User: How can a helical minibinder grip a site made largely of polar loops and charged side chains, all of which water already suits well? My target is a thioredoxin domain-containing protein from Pseudomonas.

Target: MGPMFIRQVNRMEALSMSVLTVTDSTFQKNVIEASNQRLVVVEFSTKVKVNNRGEDNASARMDTIFNALEEKYAGKVSLVRVEIKLDSDLEDSSNPVTSTQYQINHGPTMVFFKAGARAREDLVGQQTKERMTQILDELLPAS

Starting binder: MSEEERRRRREEERERRYEELEELYRRAYQELKERYAGEPGVLEDAEDLLDDVYALLQARIERQ

Predicted structure:
């Protein structure tokens, strides 16, 4: 295994681990406390990624956009993902404490945190990369 | 009028269009949930189609 092969593997691993998965047990540390140091954007994304027609659903499409945004804003904004399952029975829900606390009733939903609190209105539904870029640039400090 | 002023006006118009579309989307979603609450298979199909239309209309805003 030469140096070239090792270098390629390391690059791929870094990209694949960009968007941190956050759960009910890690939300306080990785979102609330982290938002004291920089803007944190949480994508609440459904566990199911395929709709009844066998196509990517809105969460799956937003996952791709969110991954690209995390790369673009690395070091400036923390972009993280919380898995949700929006069944009527909360016992079957993924991360039910967080989704209930923030009243998440649609996937995907993006929630923006600064200093432990919402920094703007939630974005409900899939968003374009361009819309997200505009919003993130507006929320970042000028400099 | 400077190029920066023209860009700012286009961005403001796009923001207004996004806000209008987002409000329409939220109202449509709520209406579907109310109307089809007793028909979860139909509701899921309708919501999937609404999401497709929403994505299409957002793409149209981006091309202006």
């Amino acid at each position: 295994m030469g140096p070239m092969f090792i270098r390629q593997v390391n690059r791929m691993e870094a990209l694949s681990m960009s968007v941190l998965t956050v759960t009910d047990s890690t939300f306080q540390k990785n979102v609330i406390e982290a938002s004291n140091q920089r803007l944190v954007v949480v994508e609440f994304s459904t566990k199911v990624k395929v709709n009844n027609r066998g196509e990517d659903n809105a969460s799956a499409r937003m996952d791709t956009i969110f991954n690209a945004l995390e790369e673009k804003y690395a070091g400036k904004v923390s972009l993280v993902r919380v898995e949700i399952k929006l069944d009527s029975d909360l016992e079957d829900s993924s991360n039910p404490v967080t989704s209930t606390q923030y009243q998440i009733n649609h996937g995907p939903t993006m929630v923006f945190f600064k200093a432990g609190a919402r920094a703007r209105e939630d974005l409900v539904g899939q968003q374009t990369k361009e819309r997200m870029t505009q919003i993130l640039d507006e929320l970042l400090p000028a400099s | 009028m400077s190029e920066e002023e023209r860009r700012r006006r286009r961005e403001e118009e796009r923001e207004r269009r996004y806000e209008e579309l987002e409000e329409l989307y939220r109202r449509a979603y709520q209406e579907l949930k109310e109307r089809y609450a007793g028909e979860p298979g139909v509701l899921e199909d309708a919501e999937d189609l609404l999401d497709d239309v929403y994505a299409l209309l957002q793409a149209r805003i981006e091309r202006q």

Advisor: It has to repay the cost of displacing that water with well-placed hydrogen bonds, charge pairs and close packing, here supplied by two helices. Every structure and binding effect that follows is computed, not measured.

User: Take each variant against the best design so far, and carry forward only improvements. E31A: good idea or bad idea for binding?

Advisor: Good idea; predicted affinity rises. Neither side chain at this helix 1 position keeps in contact with the target, so the contacts don't explain the gain. Alanine may simply stabilize the helix. E31A is carried forward.

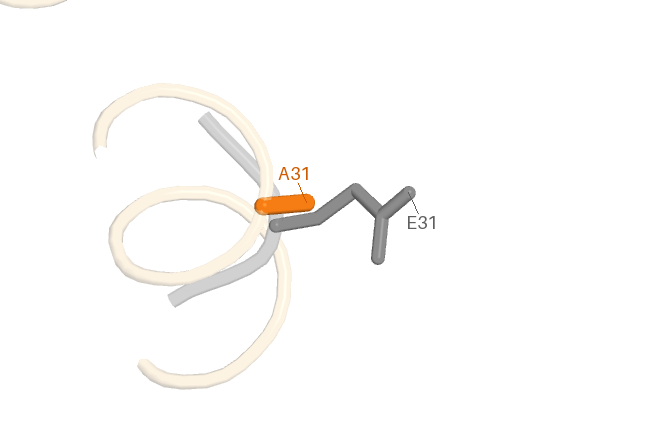
E31A has no target residue near enough to draw; close-ups show the old side chain in gray, the new in orange and target residues in blue. Dashes in these pictures mark polar contacts in a single prediction; the text follows the consensus of the predictions, so the two can differ.

User: Is A55V+A59E something I'd regret ordering?

Advisor: No, it improves predicted binding. On helix 2, A55 only grazes target R61 and Q126, whereas the larger valine rests against Q126. E59 just brushes target T128. Better packing is a plausible cause, though neither substitution is tested alone. Both join E31A in the best design so far.

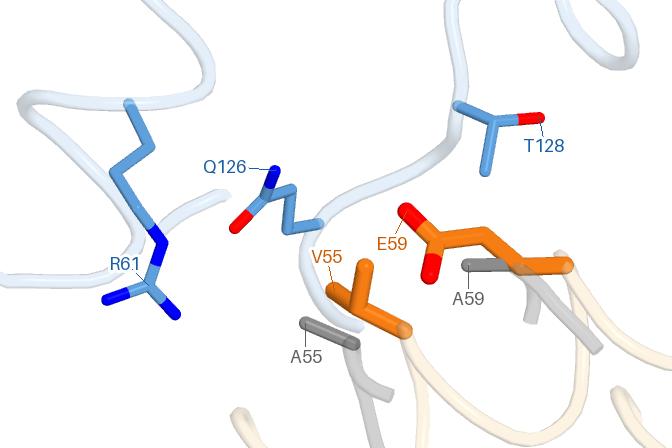
A55V+A59E with target R61, Q126 and T128.

User: Is R26W expected to increase affinity?

Advisor: No; a large decrease is expected. R26, on helix 1, forms a salt bridge with target E121 and a hydrogen bond to the backbone of target D122. Tryptophan lies against target N105, H106 and V124, which apparently cannot make up for those polar bonds.

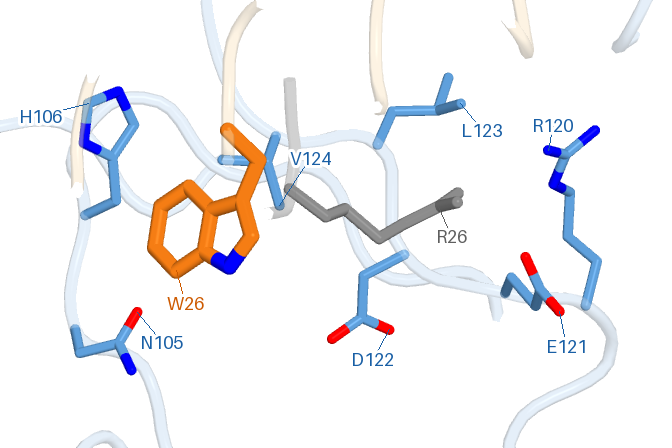
R26W with target N105, H106 and R120 through V124.

User: Say what E47W+D48E does to the interaction.

Advisor: It loosens the modelled interaction greatly. On helix 2, E47 leans on target H106, while tryptophan finds no stable partner. E48 still touches target N51 but lacks aspartate's hydrogen bond to it and salt bridge with target R53. Either substitution could be responsible.

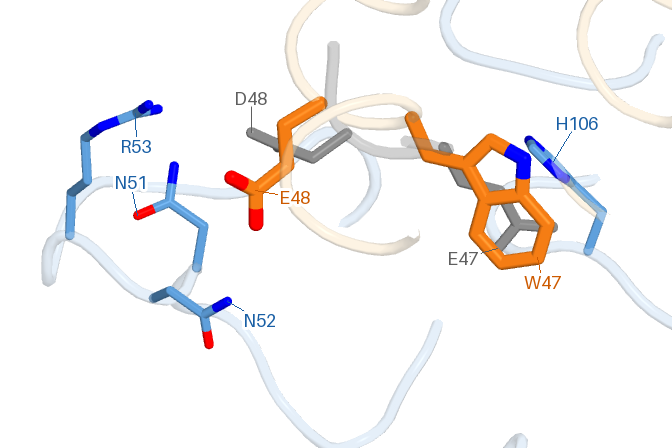
E47W+D48E with target N51, N52, R53 and H106.

User: Does E47R+L49I render the binder less effective?

Advisor: Yes, it is predicted to be less effective. Arginine also loses the contact with target H106, while binder position 49 skims target R53 with either side chain. That makes position 47 the likelier cause, without proving it.

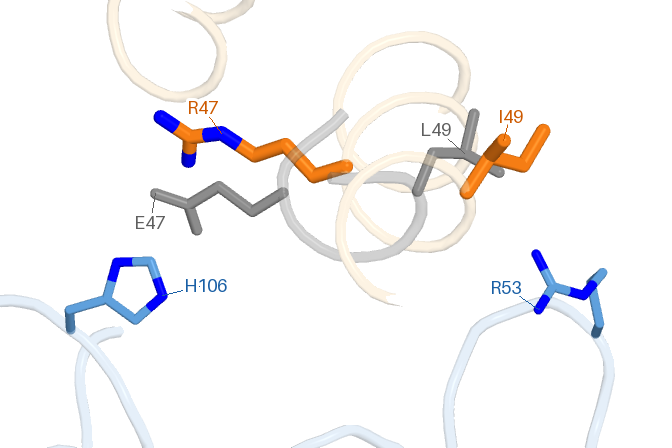
E47R+L49I with target R53 and H106.

User: Consider D48S. Does it raise, lower or preserve binding?

Advisor: It roughly preserves predicted binding. Serine gives up target N51 and trades the salt bridge with target R53 for a hydrogen bond. Binder E44 picks up contacts with target N51 and N52, perhaps compensating. With no gain, D48 stays.

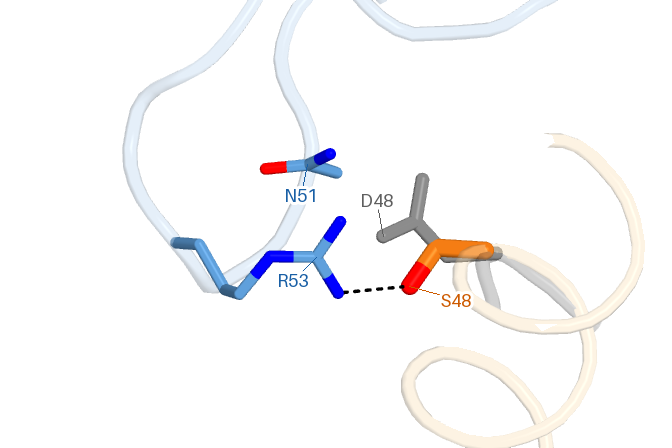
D48S with target N51 and R53.

User: E47D: good idea or bad idea?

Advisor: Bad idea; predicted binding drops. Aspartate keeps the charge but is one carbon shorter and hardly reaches target H106. Negative charge alone seems insufficient here.

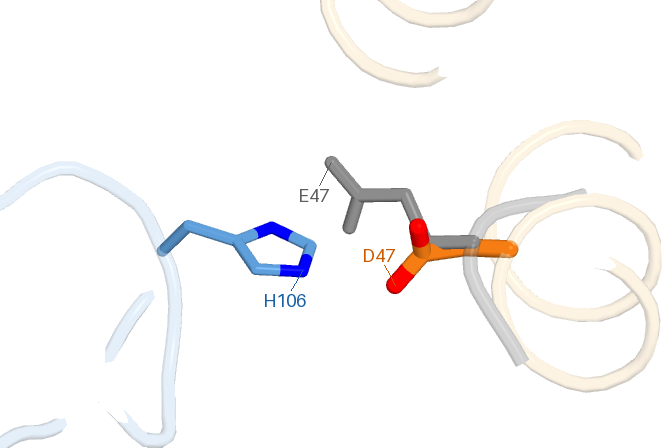
E47D with target H106.

User: Would I regret ordering D45E?

Advisor: Not really; computed binding is about the same. On helix 2, the hydrogen bond from D45 to target N52 fades to a glancing contact, while binder D48 shifts to that asparagine's backbone. This loop seems to accept several arrangements. D45 stays.

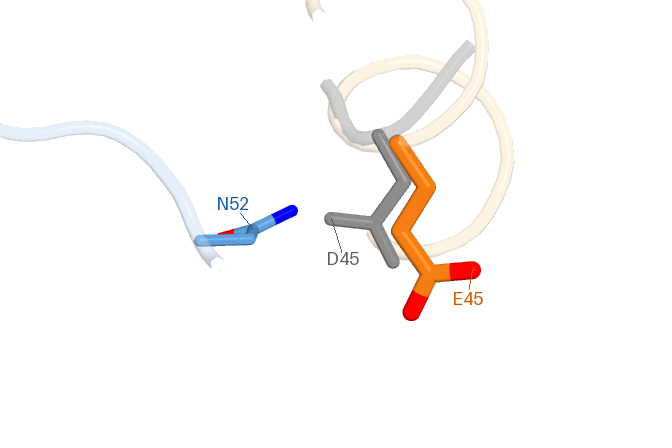
D45E with target N52.

User: Is Y18V+E62D expected to increase affinity?

Advisor: No; a decrease is expected. Y18, on helix 1, spans target R131 and Q134, but valine reaches only R131. Near the end of helix 2, D62 keeps the hydrogen bond to target T128 but loses packing against it and target E130. The salt bridge from binder R14 to E130 also goes. Both shortened side chains may contribute.

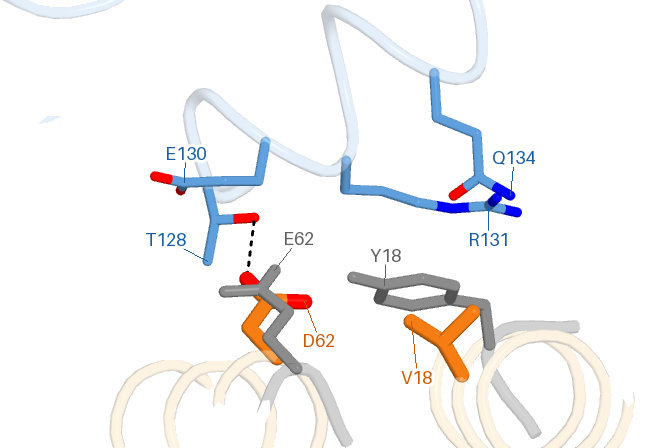
Y18V+E62D with target T128, E130, R131 and Q134.

User: Say what D51Y+E62I does to the interaction.

Advisor: It is predicted to loosen it severely, and no reliable bound arrangement emerges. D51, on helix 2, sits against target A58 and hydrogen-bonds to target H106, while E62 bonds to target T128. Tyrosine may crowd the interface, and isoleucine's side chain cannot hydrogen-bond, but there are no trustworthy new contacts to confirm either idea.

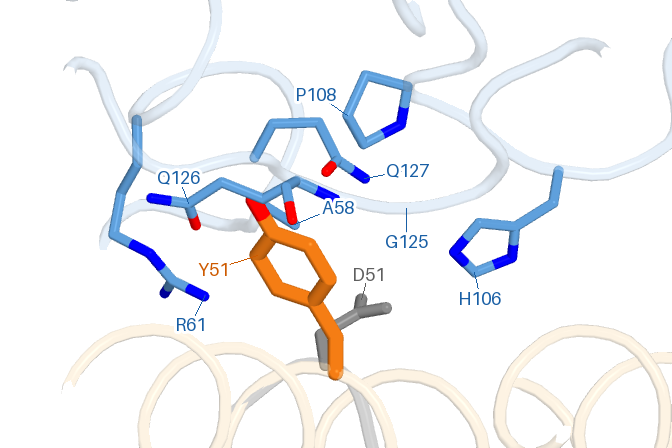
D51Y, laid onto the earlier design's pose, with target A58, R61, H106, P108 and G125 through Q127.

User: Does E59R make the binder less effective?

Advisor: Yes, predicted binding is weaker. Both side chains only brush target T128, so direct contacts don't explain it. Reversing the charge may be unfavorable against a site bearing several arginines, and binder E22 does lose its contacts with target R120 and L123.

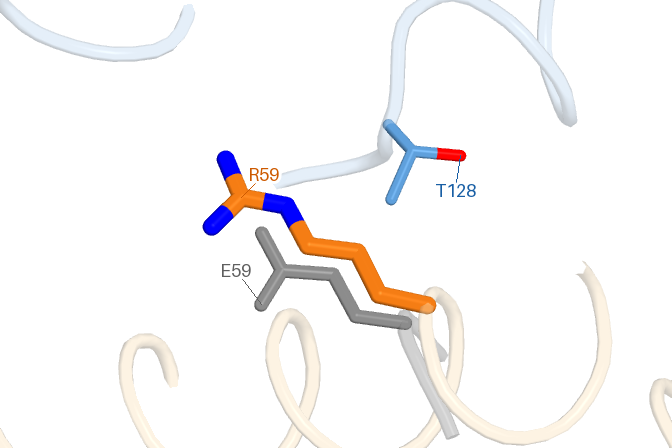
E59R with target T128.

User: Consider E22L+G41A. Does it raise, lower or preserve binding?

Advisor: It lowers predicted binding. E22, on helix 1, bridges target R120 and R131 and touches target L123. Leucine meets target V124 instead and can pair with neither arginine. Binder position 41, on helix 2, grazes target N52 either way, so the lost salt bridges are the likelier cause.

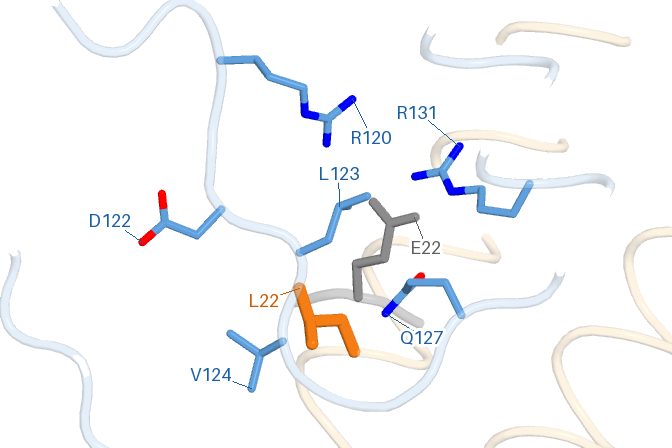
E22L with target R120, D122, L123, V124, Q127 and R131.

User: And E22R, good idea or bad?

Advisor: Bad idea; modelled binding drops. Arginine gains a salt bridge with target E121, but forfeits those with target R120 and R131 and puts a positive charge beside R120. That appears to be a poor trade.

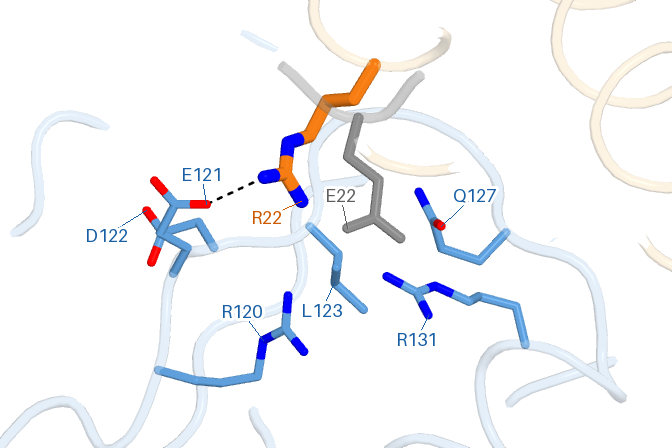
E22R with target R120 through L123, Q127 and R131.

User: Is D52Q an order I'd regret?

Advisor: Not really; predicted binding holds about steady. D52, on helix 2, pairs with target R53 and R61, whereas glutamine merely rests on R61. Binder D48 switches its salt bridge from R53 to R61, which may cushion the loss. D52 stays.

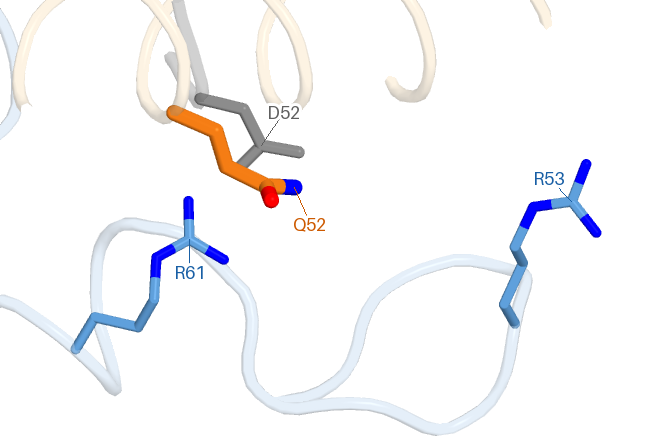
D52Q with target R53 and R61.

User: Should I expect E47L+V55S to increase affinity?

Advisor: No; a large decrease is expected. Leucine loses contact with target H106, and serine scarcely touches target Q126, where valine fits closely. This suggests that both contacts are useful, though their shares cannot be separated.

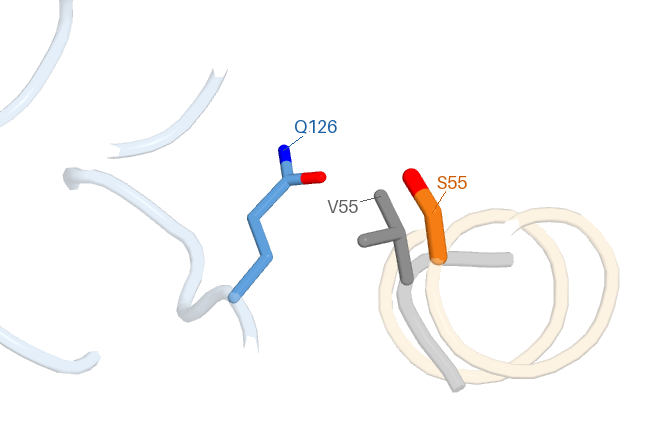
V55S with target Q126.

User: Tell me what E22I does to the interaction.

Advisor: It loosens the predicted interaction sharply. The salt bridges to target R120 and R131 vanish, and isoleucine makes no lasting contact in return. Since this substitution comes alone, it strengthens the case for an acid here. Binder Y25 gains contacts with target H106 and V124, evidently too little to compensate.

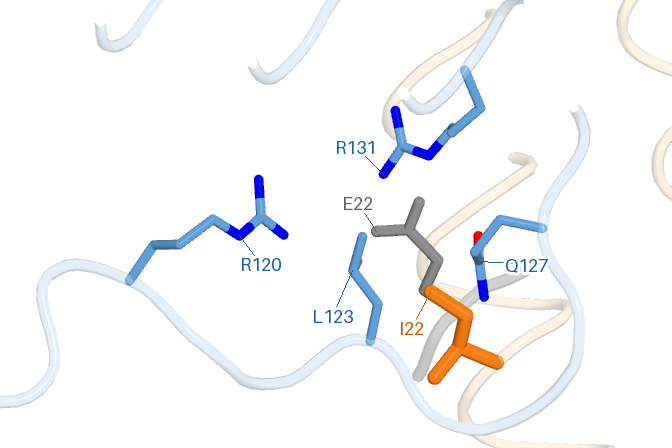
E22I with target R120, L123, Q127 and R131.

User: Does Y18Q+E44P render the binder less effective?

Advisor: Yes, far less effective in the predictions. Glutamine retains contact with target R131 but not Q134. Binder position 44 remains in marginal contact with target N52, yet proline lacks a backbone amide hydrogen and may disturb helix 2. Both could contribute.

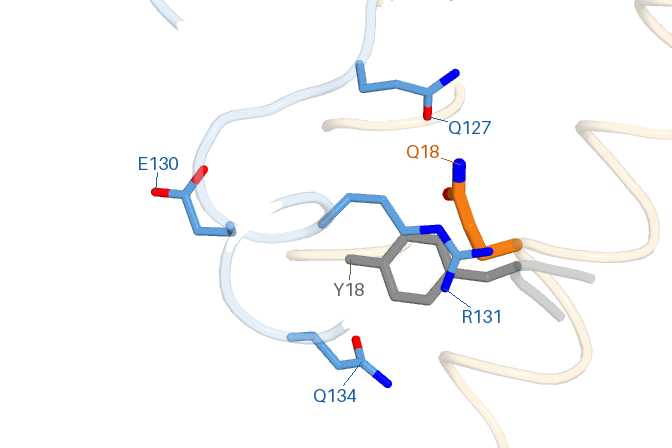
Y18Q with target Q127, E130, R131 and Q134.

User: Consider Y18E+E62D. Is binding raised, lowered or preserved?

Advisor: Predicted binding is lowered. E18 lies against target R131 without forming a salt bridge, and misses target Q134. D62 again keeps its hydrogen bond to target T128 but loses its packing. Because E62D also accompanies Y18V, it could account for part of both declines.

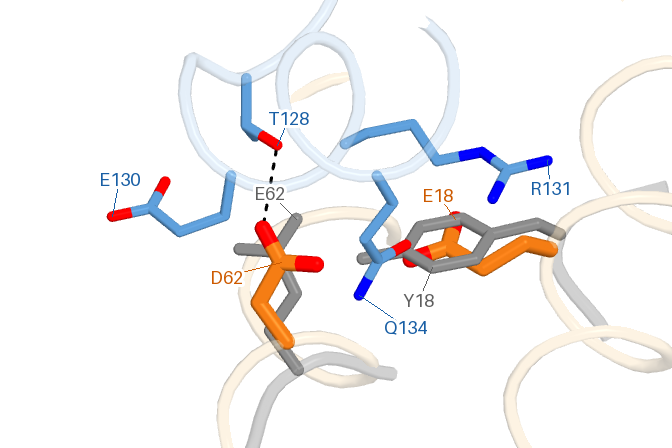
Y18E+E62D with target T128, E130, R131 and Q134.

User: E15H+Y18I: good idea or bad idea?

Advisor: Bad idea; computed binding drops. On helix 1, histidine keeps the hydrogen bond that E15 makes to target Q134 but loses the salt bridge with target R131. Isoleucine, like the other replacements for Y18, touches R131 alone. Tyrosine's reach probably helps, although no variant isolates it.

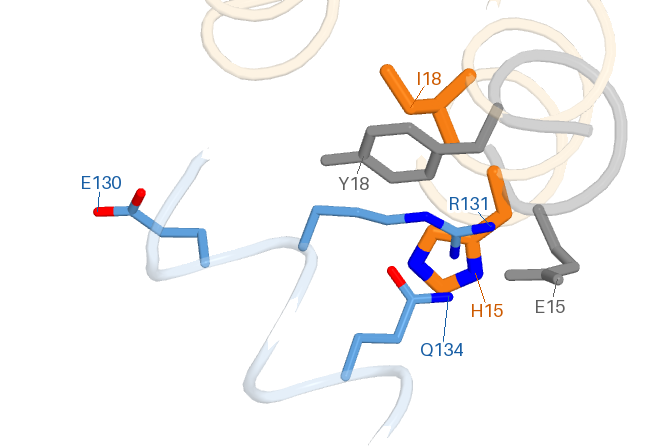
E15H+Y18I with target E130, R131 and Q134.

User: Which design comes out best overall?

Advisor: E31A+A55V+A59E, which has a confidently modelled interface and is predicted to bind far better than the starting design.

Its sequence: MSEEERRRRREEERERRYEELEELYRRAYQALKERYAGEPGVLEDAEDLLDDVYVLLQERIERQ

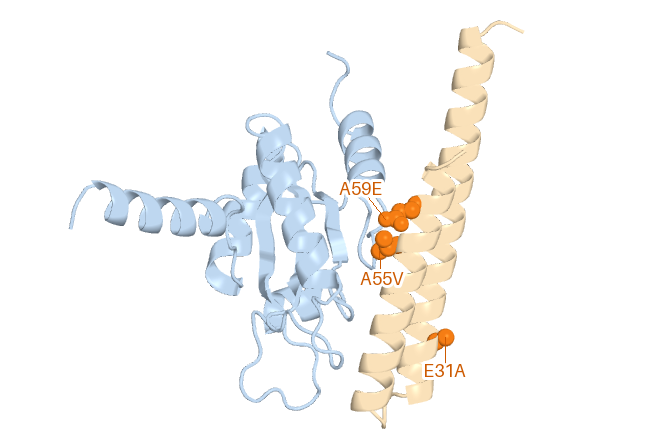
The whole final complex, with the target in pale blue, the binder in pale orange and the side chains of E31A+A55V+A59E as orange spheres.

User: So what does this target want from a binder?

Advisor: The predictions favor matched charges and side chains of suitable length. On binder helix 1, the clearest cases are glutamate at 22, between target R120 and R131, and arginine at 26, engaging target E121 and the D122 backbone. Paired substitutions also support tyrosine at 18 and glutamate at 15, both facing target R131 and Q134. Off the interface, alanine is preferred to glutamate at 31.

On binder helix 2, they favor glutamate at 47 to reach target H106, and glutamate over arginine at 59. Less directly, they support valine at 55 against target Q126, aspartate at 51 by target H106, and glutamate at 62 on target T128. Binder positions 45, 48 and 52 each tolerate a modest polar replacement.

The predictions argue against exchanging the salt bridges at binder positions 22 and 26 for hydrophobic side chains, reversing the charge at 22 or 59, and shortening 47. Bulk at 51, a smaller residue at 18 and proline at 44 also look risky, though each is seen only alongside another substitution.